# Reshaping a nanobody against an ASCH domain protein

The starting design is a 117-residue nanobody, modelled against a loop-rich face of an ASCH domain-containing protein from Alphaproteobacteria. Nothing here is measured: every structure and every effect on binding is computed.

Target sequence: MTVPPAATPCRALSIKQPWAHHIVCGRKDVENRSWNTAYRGTLLVHAARSTAEDPDLIRRLDLPLGGIVGAVDVVECVTDHPSPWFFGPIGWVLANPRPLPFTLCRGRLGLFTPDLTARQWETIAVALTAGAGAS

Starting design: QVQLQESGGGLVQPGGSLRLSCAASGSIGRIQNMGWYRQAPGKQREPVAISKGSGGTNYAEPVKGRFTISRDNAQNKVYLQMNSLKPEDTAVYYCWLTLVGGQDPSWGQGTQVTVSS

Folding the sequences together gives this model.
Amino acid sequence: MTVPPAATPCRALSIKQPWAHHIVCGRKDVENRSWNTAYRGTLLVHAARSTAEDPDLIRRLDLPLGGIVGAVDVVECVTDHPSPWFFGPIGWVLANPRPLPFTLCRGRLGLFTPDLTARQWETIAVALTAGAGAS
Amino acid sequence: QVQLQESGGGLVQPGGSLRLSCAASGSIGRIQNMGWYRQAPGKQREPVAISKGSGGTNYAEPVKGRFTISRDNAQNKVYLQMNSLKPEDTAVYYCWLTLVGGQDPSWGQGTQVTVSS
């Protein structure tokens, strides 16, 4: 049984800049968390509002804050990985990075379903379908 | 099944140094990775450093050049040497480890580090 794309909203994860940018552009292939998840498949990348990690880079690149910036696929969660981006203890292995139109929304701790309008979800769904053919 | 005990935290002036230790005991299988996280008040836990079983290390950007992780595989201990401490390093520091073939990490109870003048 296949789940229709429009019937299953994607989950999101709030990630501080510039790490959200690095994930979406494909440089950062592992997200480090203290907790495991069974979630797999499309993950919306939400850029957190904080600039504390690297204020200068965020400013120089005008990195977006406080909204959805892209998507990846969560392939698996591991306790060890050869990537230079792995810090542990749990690495979420990410694939198929793609940018999405910036969509302002509040972040939440952990995995969350963004509180978006139907129009915003439609924009995201169209973008995800278009991006799926690019790799 | 695995117990972790941190020590070495305390109050220190900016520019000072501290050395944290963490000892693993109990039913210790094959340790894979060991590392440190920290949590400042009102903030999420964040990684600090990892010492991989393969011998590699990684450091979070804010601590590179100031902190050094090392481990003693014979005694199942991991250390964090913290130099040139800044007020933003104030946090509870947690050690953790993973086991080969293991599932979730084991965590210590944390040790407070306060950097204040």

Residues are numbered sequentially along each chain, without an antibody numbering scheme.

The binder sits mainly along the target's stretch from Thr79 to Ile90. In CDR1, Gln32 and Asn33 hydrogen-bond to the target's Thr79, and Asn33 also to Asp80. CDR2 meets the target's Phe86 and Phe87, while CDR3 covers Gly88, Pro89 and Ile90. The framework joins in: Tyr37 hydrogen-bonds to the backbone of target Gly88, and Trp107 rests against target Ser34 and Pro89.

Each design is compared with the reference, meaning the best design so far. Replacements are always in the binder.

## Asn58→Arg

Suppose the starting design acquires Asn58→Arg: which way does binding move?

Prediction: upward, most likely.

In CDR2, Asn58 hydrogen-bonds to the backbone of target Pro84 and touches Phe87. Arginine lies against both and bonds instead to the backbone of Ser83 and Phe86. Its long chain and hydrogen-bond donors plausibly suit this loop's exposed carbonyls. Elsewhere, binder Lys52 gains a salt bridge with target Asp80, and binder Gln103 a backbone hydrogen bond to target Asn36. This design becomes the reference.

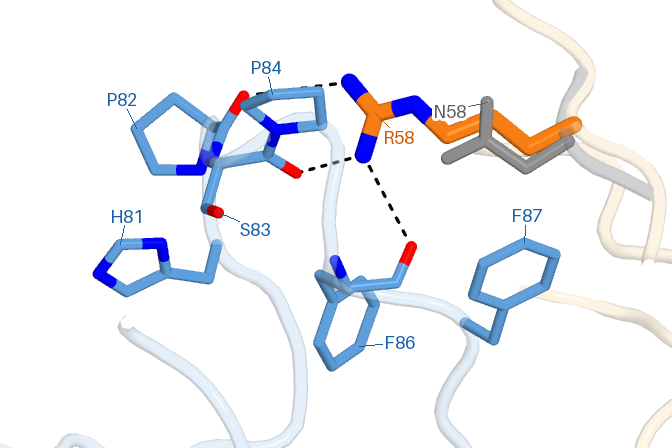
Asn58→Arg beside Ser83, Pro84, Phe86 and Phe87, with the old side chain gray, the new one orange and target residues blue. The close-ups each come from a single predicted structure, whose polar contacts are dashed; the text follows the consensus of the predictions, so the two can differ.

## Lys52→Thr/Asp104→Gly

What is the effect of Lys52→Thr/Asp104→Gly on binding?

Prediction: negative, and strongly so.

No reliable binding arrangement emerges. Lys52 in CDR2 supplies the salt bridge to target Asp80 and a hydrogen bond to the His81 backbone, whereas Asp104 in CDR3 only grazes target Asn36. Short, uncharged threonine is the likelier culprit, although glycine could also loosen CDR3. The reference stands.

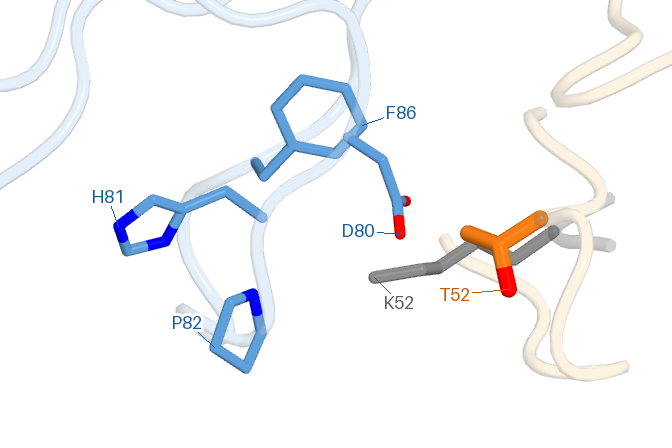
Lys52→Thr, laid onto the earlier design's pose, near target Asp80, His81 and Phe86.

## Ile50→Met/Gln103→Arg

Tighter or looser binding after Ile50→Met/Gln103→Arg?

Prediction: tighter.

Methionine in CDR2 keeps isoleucine's contacts with target Phe86 and Phe87, and arginine in CDR3 keeps the backbone hydrogen bond to target Asn36. Binder Arg58 actually loses hold of target Ser83 and Pro84, so the contacts do not explain the gain. Flexible methionine may fit the aromatic rings better, but neither replacement is tested alone. Both enter the reference.

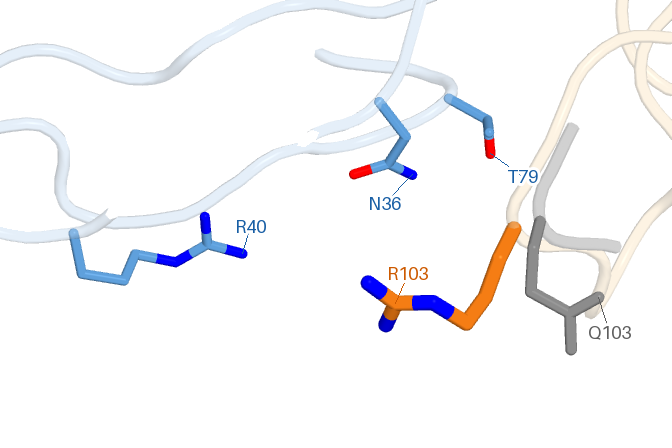
Gln103→Arg near target Asn36, Arg40 and Thr79.

## Gly102→Leu/Arg103→Leu

If the reference takes on Gly102→Leu/Arg103→Leu, where does binding go?

Prediction: probably downward.

At CDR3 position 102, leucine merely brushes target Thr79, as glycine does. Leu103 leans on target Asn36 but loses the backbone hydrogen bond to it, while binder Asp104 picks up a bond to that residue. The exchange may be a poor one at such a polar spot. Neither leucine is kept.

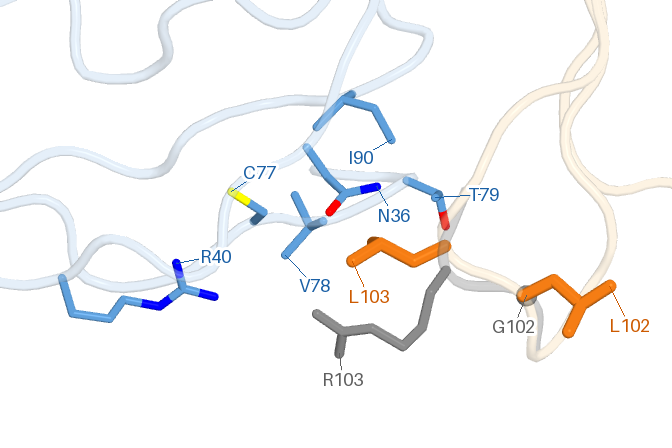
Gly102→Leu/Arg103→Leu with target Asn36, Arg40, Thr79 and Ile90.

## Arg58→Gln/Pro105→Leu

How would one word describe the effect of Arg58→Gln/Pro105→Leu?

Prediction: negative.

Gln58 keeps arginine's contact with target Phe87 and bonds to the Phe86 backbone. Leu105 in CDR3 covers target Pro89 and Ile90, as proline does. Binder Gly102 gains a backbone bond to target Thr79, but binder Trp96 loses contact with Gly88. Removing proline's rigid ring may shift CDR3, though the change at 58 could also matter. The reference is unchanged.

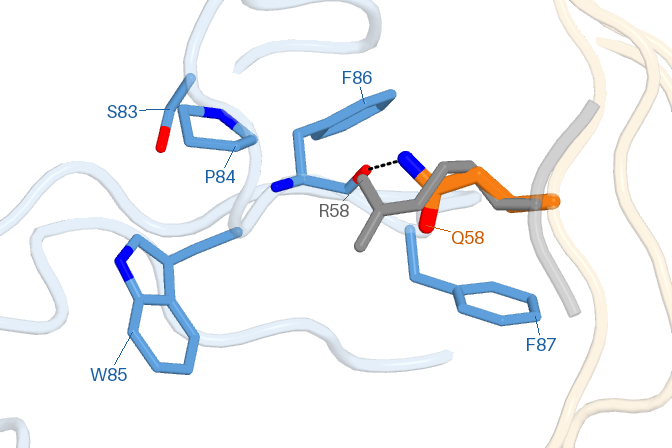
Arg58→Gln beside target Ser83, Pro84, Phe86 and Phe87.

## Ile28→Val

Does Ile28→Val tighten binding or loosen it?

Prediction: neither, really.

Neither side chain at this CDR1 position makes lasting contact with the target, so trimming one carbon presumably leaves the interface undisturbed. The reference keeps isoleucine.

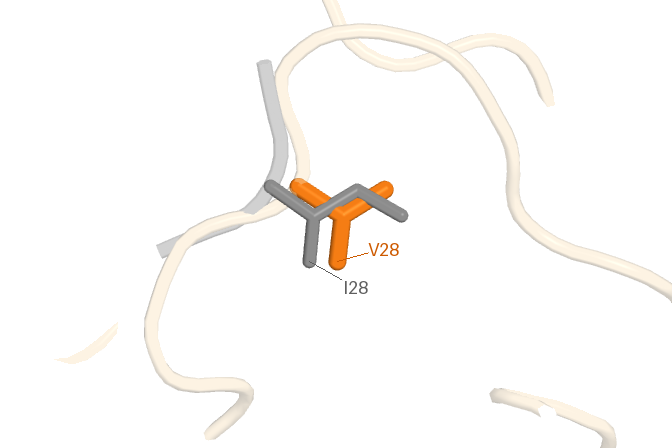
Ile28→Val, with no target residue close enough to be drawn.

## Gly102→Leu

Imagine the reference with Gly102→Leu alone: which direction does binding take?

Prediction: probably none; it stays flat.

Leucine, like glycine, only skims target Thr79, and it is not adopted. Its neutrality suggests that the earlier double-leucine design suffers from Arg103→Leu, either by itself or in that combination.

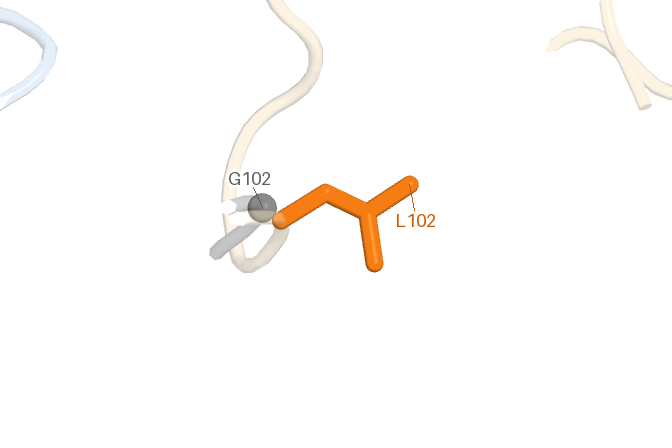
Gly102→Leu, with no target residue near enough to appear.

## Arg58→Asn/Asp104→Asn

What, does Arg58→Asn/Asp104→Asn do to binding?

Prediction: its effect is neutral.

Asn58 retains the contact with target Phe87 and bonds to the Phe86 backbone, while Asn104 stays as marginal to target Asn36 as aspartate is. Why does undoing an earlier gain cost so little? Arg58 has already lost its Ser83 and Pro84 contacts in this reference, so its advantage may have shrunk; alternatively, Asn104 may offset a loss. The reference stays.

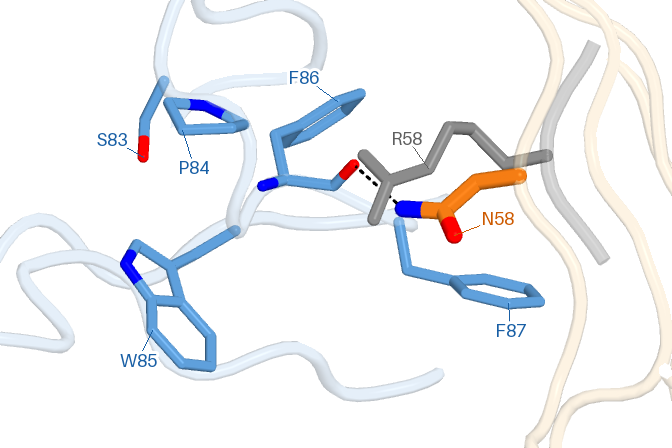
Arg58→Asn near target Ser83, Pro84, Phe86 and Phe87.

## Gln32→Tyr/Gly102→Val

Is binding tighter or looser with Gln32→Tyr/Gly102→Val?

Prediction: much looser.

Gln32 touches and hydrogen-bonds to target Thr79; tyrosine moves both interactions to Asp80. Val102 remains at the fringe of Thr79, and binder Tyr37 gains contact with target Ser34. Since position 102 tolerates leucine, suspicion falls on tyrosine giving up Thr79, though branched valine might strain CDR3. Both replacements are dropped.

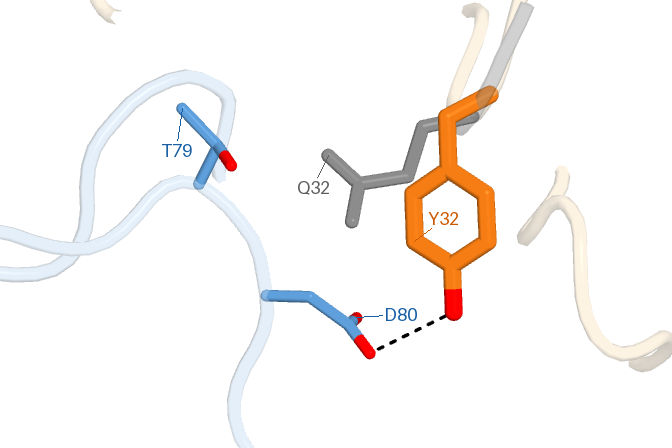
Gln32→Tyr beside target Thr79 and Asp80.

## Gln32→Tyr/Asp104→Arg

Were the reference to acquire Gln32→Tyr/Asp104→Arg, how would binding move?

Prediction: sharply downward, most likely.

This design has no dependable placement on the target. It replaces the glutamine that bonds to target Thr79 and reverses a charge near target Asn36. Two large losses now share Tyr32, which suggests that a bulky ring is unwelcome there, without isolating it. The reference holds.

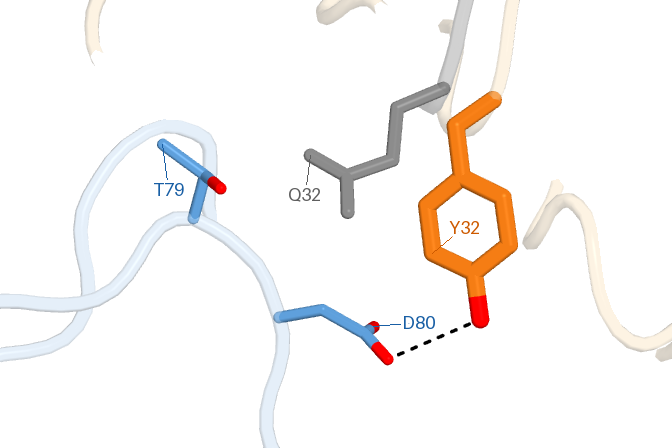
Gln32→Tyr with target Thr79 and Asp80.

## Asn33→Ile/Arg58→Trp

Which word sums up the effect of Asn33→Ile/Arg58→Trp on binding?

Prediction: negative, by a wide margin.

The modelled complex is too uncertain to read. Asn33 bonds to the backbone of target Thr79 and to Asp80, which isoleucine's hydrocarbon side chain cannot do. Tryptophan may also crowd the loop around target Phe87. Either could account for the loss, and neither is kept.

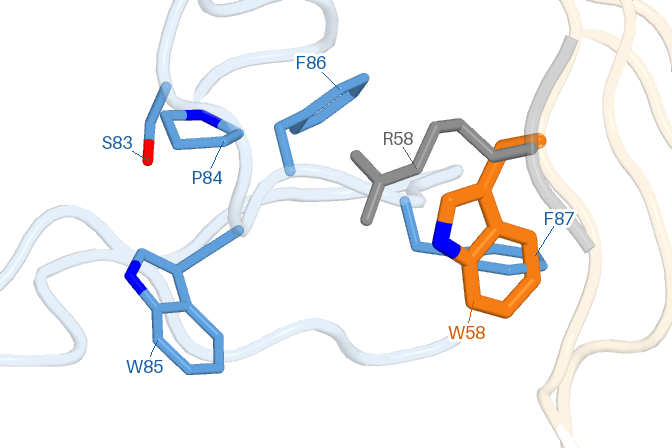
Arg58→Trp, laid onto the earlier design's pose, near target Pro84, Phe86 and Phe87.

## Trp96→Leu/Thr98→Ser

Tighter or looser after Trp96→Leu/Thr98→Ser?

Prediction: far looser.

Again, no trustworthy arrangement appears. In CDR3, Trp96 lies over target Gly88 and Pro89, and Thr98 meets Thr79. Glycine leaves the target's backbone open to a broad, flat ring, so shrinking both binder residues probably removes a close fit. The reference remains.

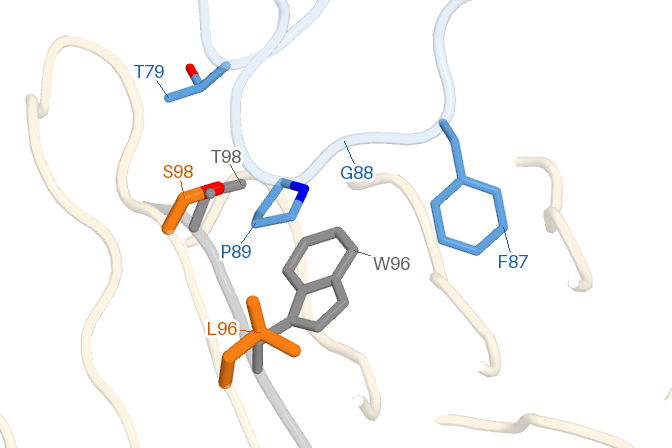
Trp96→Leu/Thr98→Ser facing target Thr79, Gly88 and Pro89.

## Gly56→Thr/Tyr59→Phe

Give the reference Gly56→Thr/Tyr59→Phe: which way does binding shift?

Prediction: upward, in all likelihood.

Position 56 has no persistent target contact before or after, and either ring at 59 only grazes target Phe87. Their CDR2 neighbours change, however: Lys52 gains contact with target Phe86, and Arg58 regains Pro84. The pair may act indirectly by settling the loop, and the credit cannot be divided. This design becomes the reference.

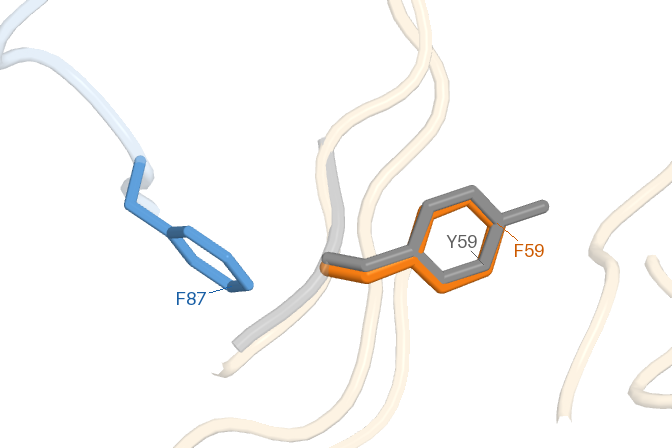
Tyr59→Phe near target Phe87.

## Trp96→Thr/Arg103→Tyr

How does Trp96→Thr/Arg103→Tyr affect binding?

Prediction: negatively, and to a large degree.

The binder finds no convincing position. Threonine is too small to match tryptophan's coverage of target Gly88 and Pro89, and tyrosine may disturb the backbone bond from position 103 to target Asn36. Both designs lacking Trp96 fare badly, though each carries a second replacement. The reference is retained.

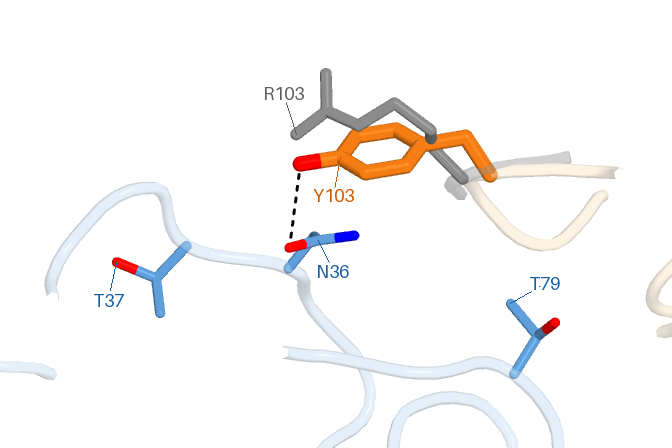
Arg103→Tyr near target Asn36, Thr37 and Thr79.

## Asn33→Met/Pro105→Ala

Does binding come out tighter or looser with Asn33→Met/Pro105→Ala?

Prediction: a great deal looser.

Met33 trades asparagine's hydrogen bonds to target Thr79 and Asp80 for contact with Phe86. Ala105 still meets target Pro89 but no longer Ile90. Binder Gly102 gains a backbone bond to Thr79, yet Gln32 loses its close fit there, Met50 leaves Phe86, and Lys52 loses its bond to target His81. The disruption seems to spread across the interface. Neither replacement is carried forward.

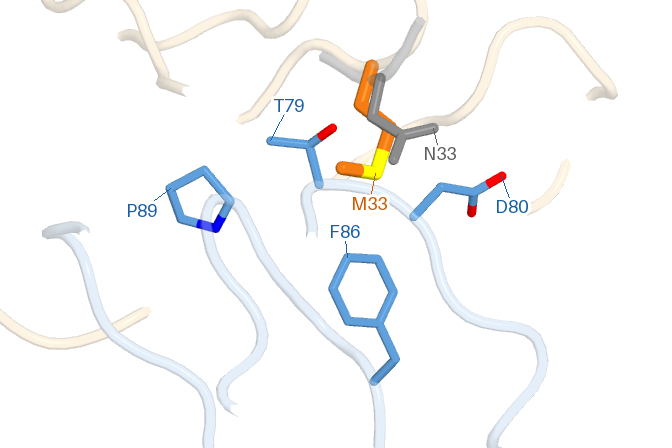
Asn33→Met among target Thr79, Asp80, Phe86 and Pro89.

## Gln32→Glu

Suppose the reference acquires Gln32→Glu: where does binding head?

Prediction: probably nowhere; it stays about level.

Glutamate preserves the hydrogen bond to target Thr79 and the contacts with Thr79 and Asp80, although it brings a like charge close to Asp80. Set beside the tyrosine designs, this suggests that shape and the Thr79 bond matter more here than charge. The reference keeps glutamine.

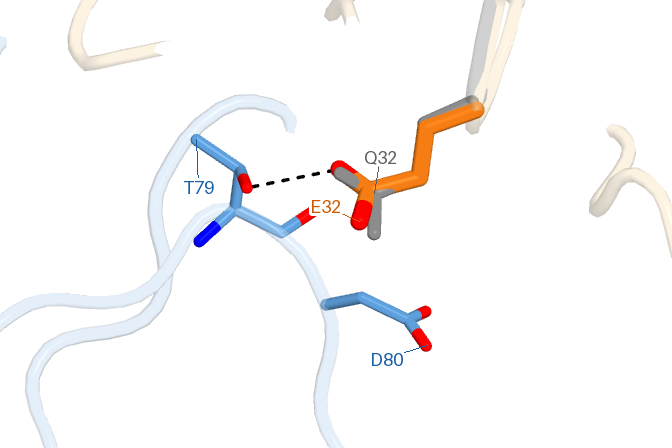
Gln32→Glu beside target Thr79 and Asp80.

## Asn33→Lys/Arg103→Gly

What is the effect of Asn33→Lys/Arg103→Gly on binding?

Prediction: negative, and heavily so.

No credible complex results. Lysine might seem a natural partner for target Asp80, but it is probably too long to reproduce asparagine's bonds to that residue and the Thr79 backbone. Glycine at 103 may also slacken CDR3 where it meets target Asn36. The reference is kept.

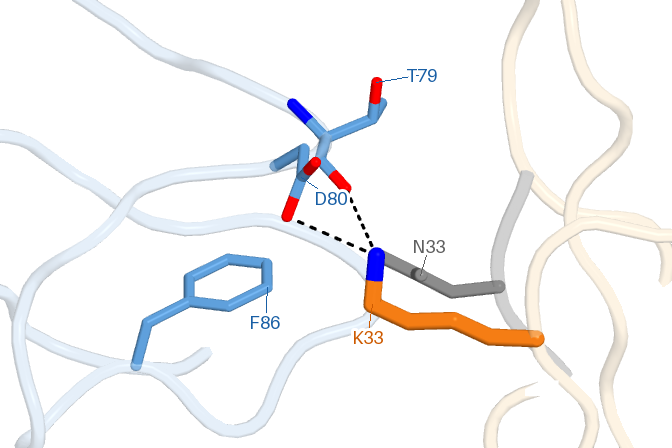
Asn33→Lys near target Thr79, Asp80 and Phe86.

## The best design

The best design carries Ile50→Met/Gly56→Thr/Asn58→Arg/Tyr59→Phe/Gln103→Arg. It is predicted to bind far better than the starting design, with a confidently modelled interface.

Final design: QVQLQESGGGLVQPGGSLRLSCAASGSIGRIQNMGWYRQAPGKQREPVAMSKGSGTTRFAEPVKGRFTISRDNAQNKVYLQMNSLKPEDTAVYYCWLTLVGGRDPSWGQGTQVTVSS

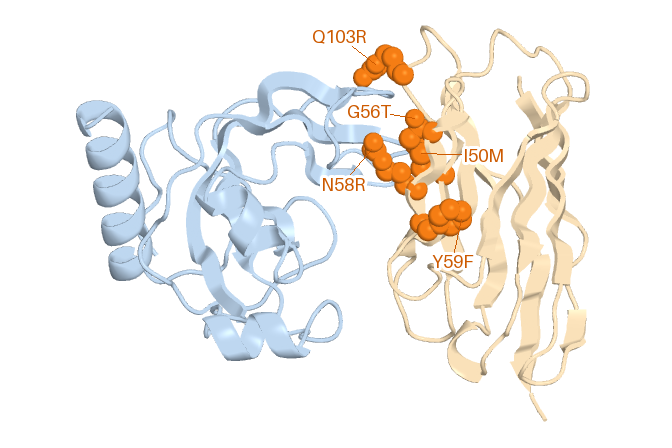
The whole final complex, with the target pale blue, the binder pale orange and side chains that differ from the start as orange spheres.

## What this target wants from a binder

Around the target's Thr79 and Asp80, the predictions favor well-fitted polar side chains: glutamine or glutamate at binder position 32, compact asparagine at 33, and lysine at 52 for the salt bridge.

Along the target's Phe86 to Ile90, they favor hydrophobic cover from the binder's Met50, Trp96 and Pro105, supported by Thr98 and framework Tyr37 and Trp107. Arginine suits position 58, reaching the target's backbone while lying against Phe87, although its advantage may depend on context. Arg103 is favored beside target Asn36, and Thr56 with Phe59 appears to help indirectly. Positions 28 and 102 accept valine and leucine, respectively, without benefit.

The predictions argue against tyrosine at 32, hydrophobic or long side chains at 33, shrinking Lys52 or Trp96, and giving up Pro105 or Arg103. These warnings come from paired replacements, so each is an inference about its position.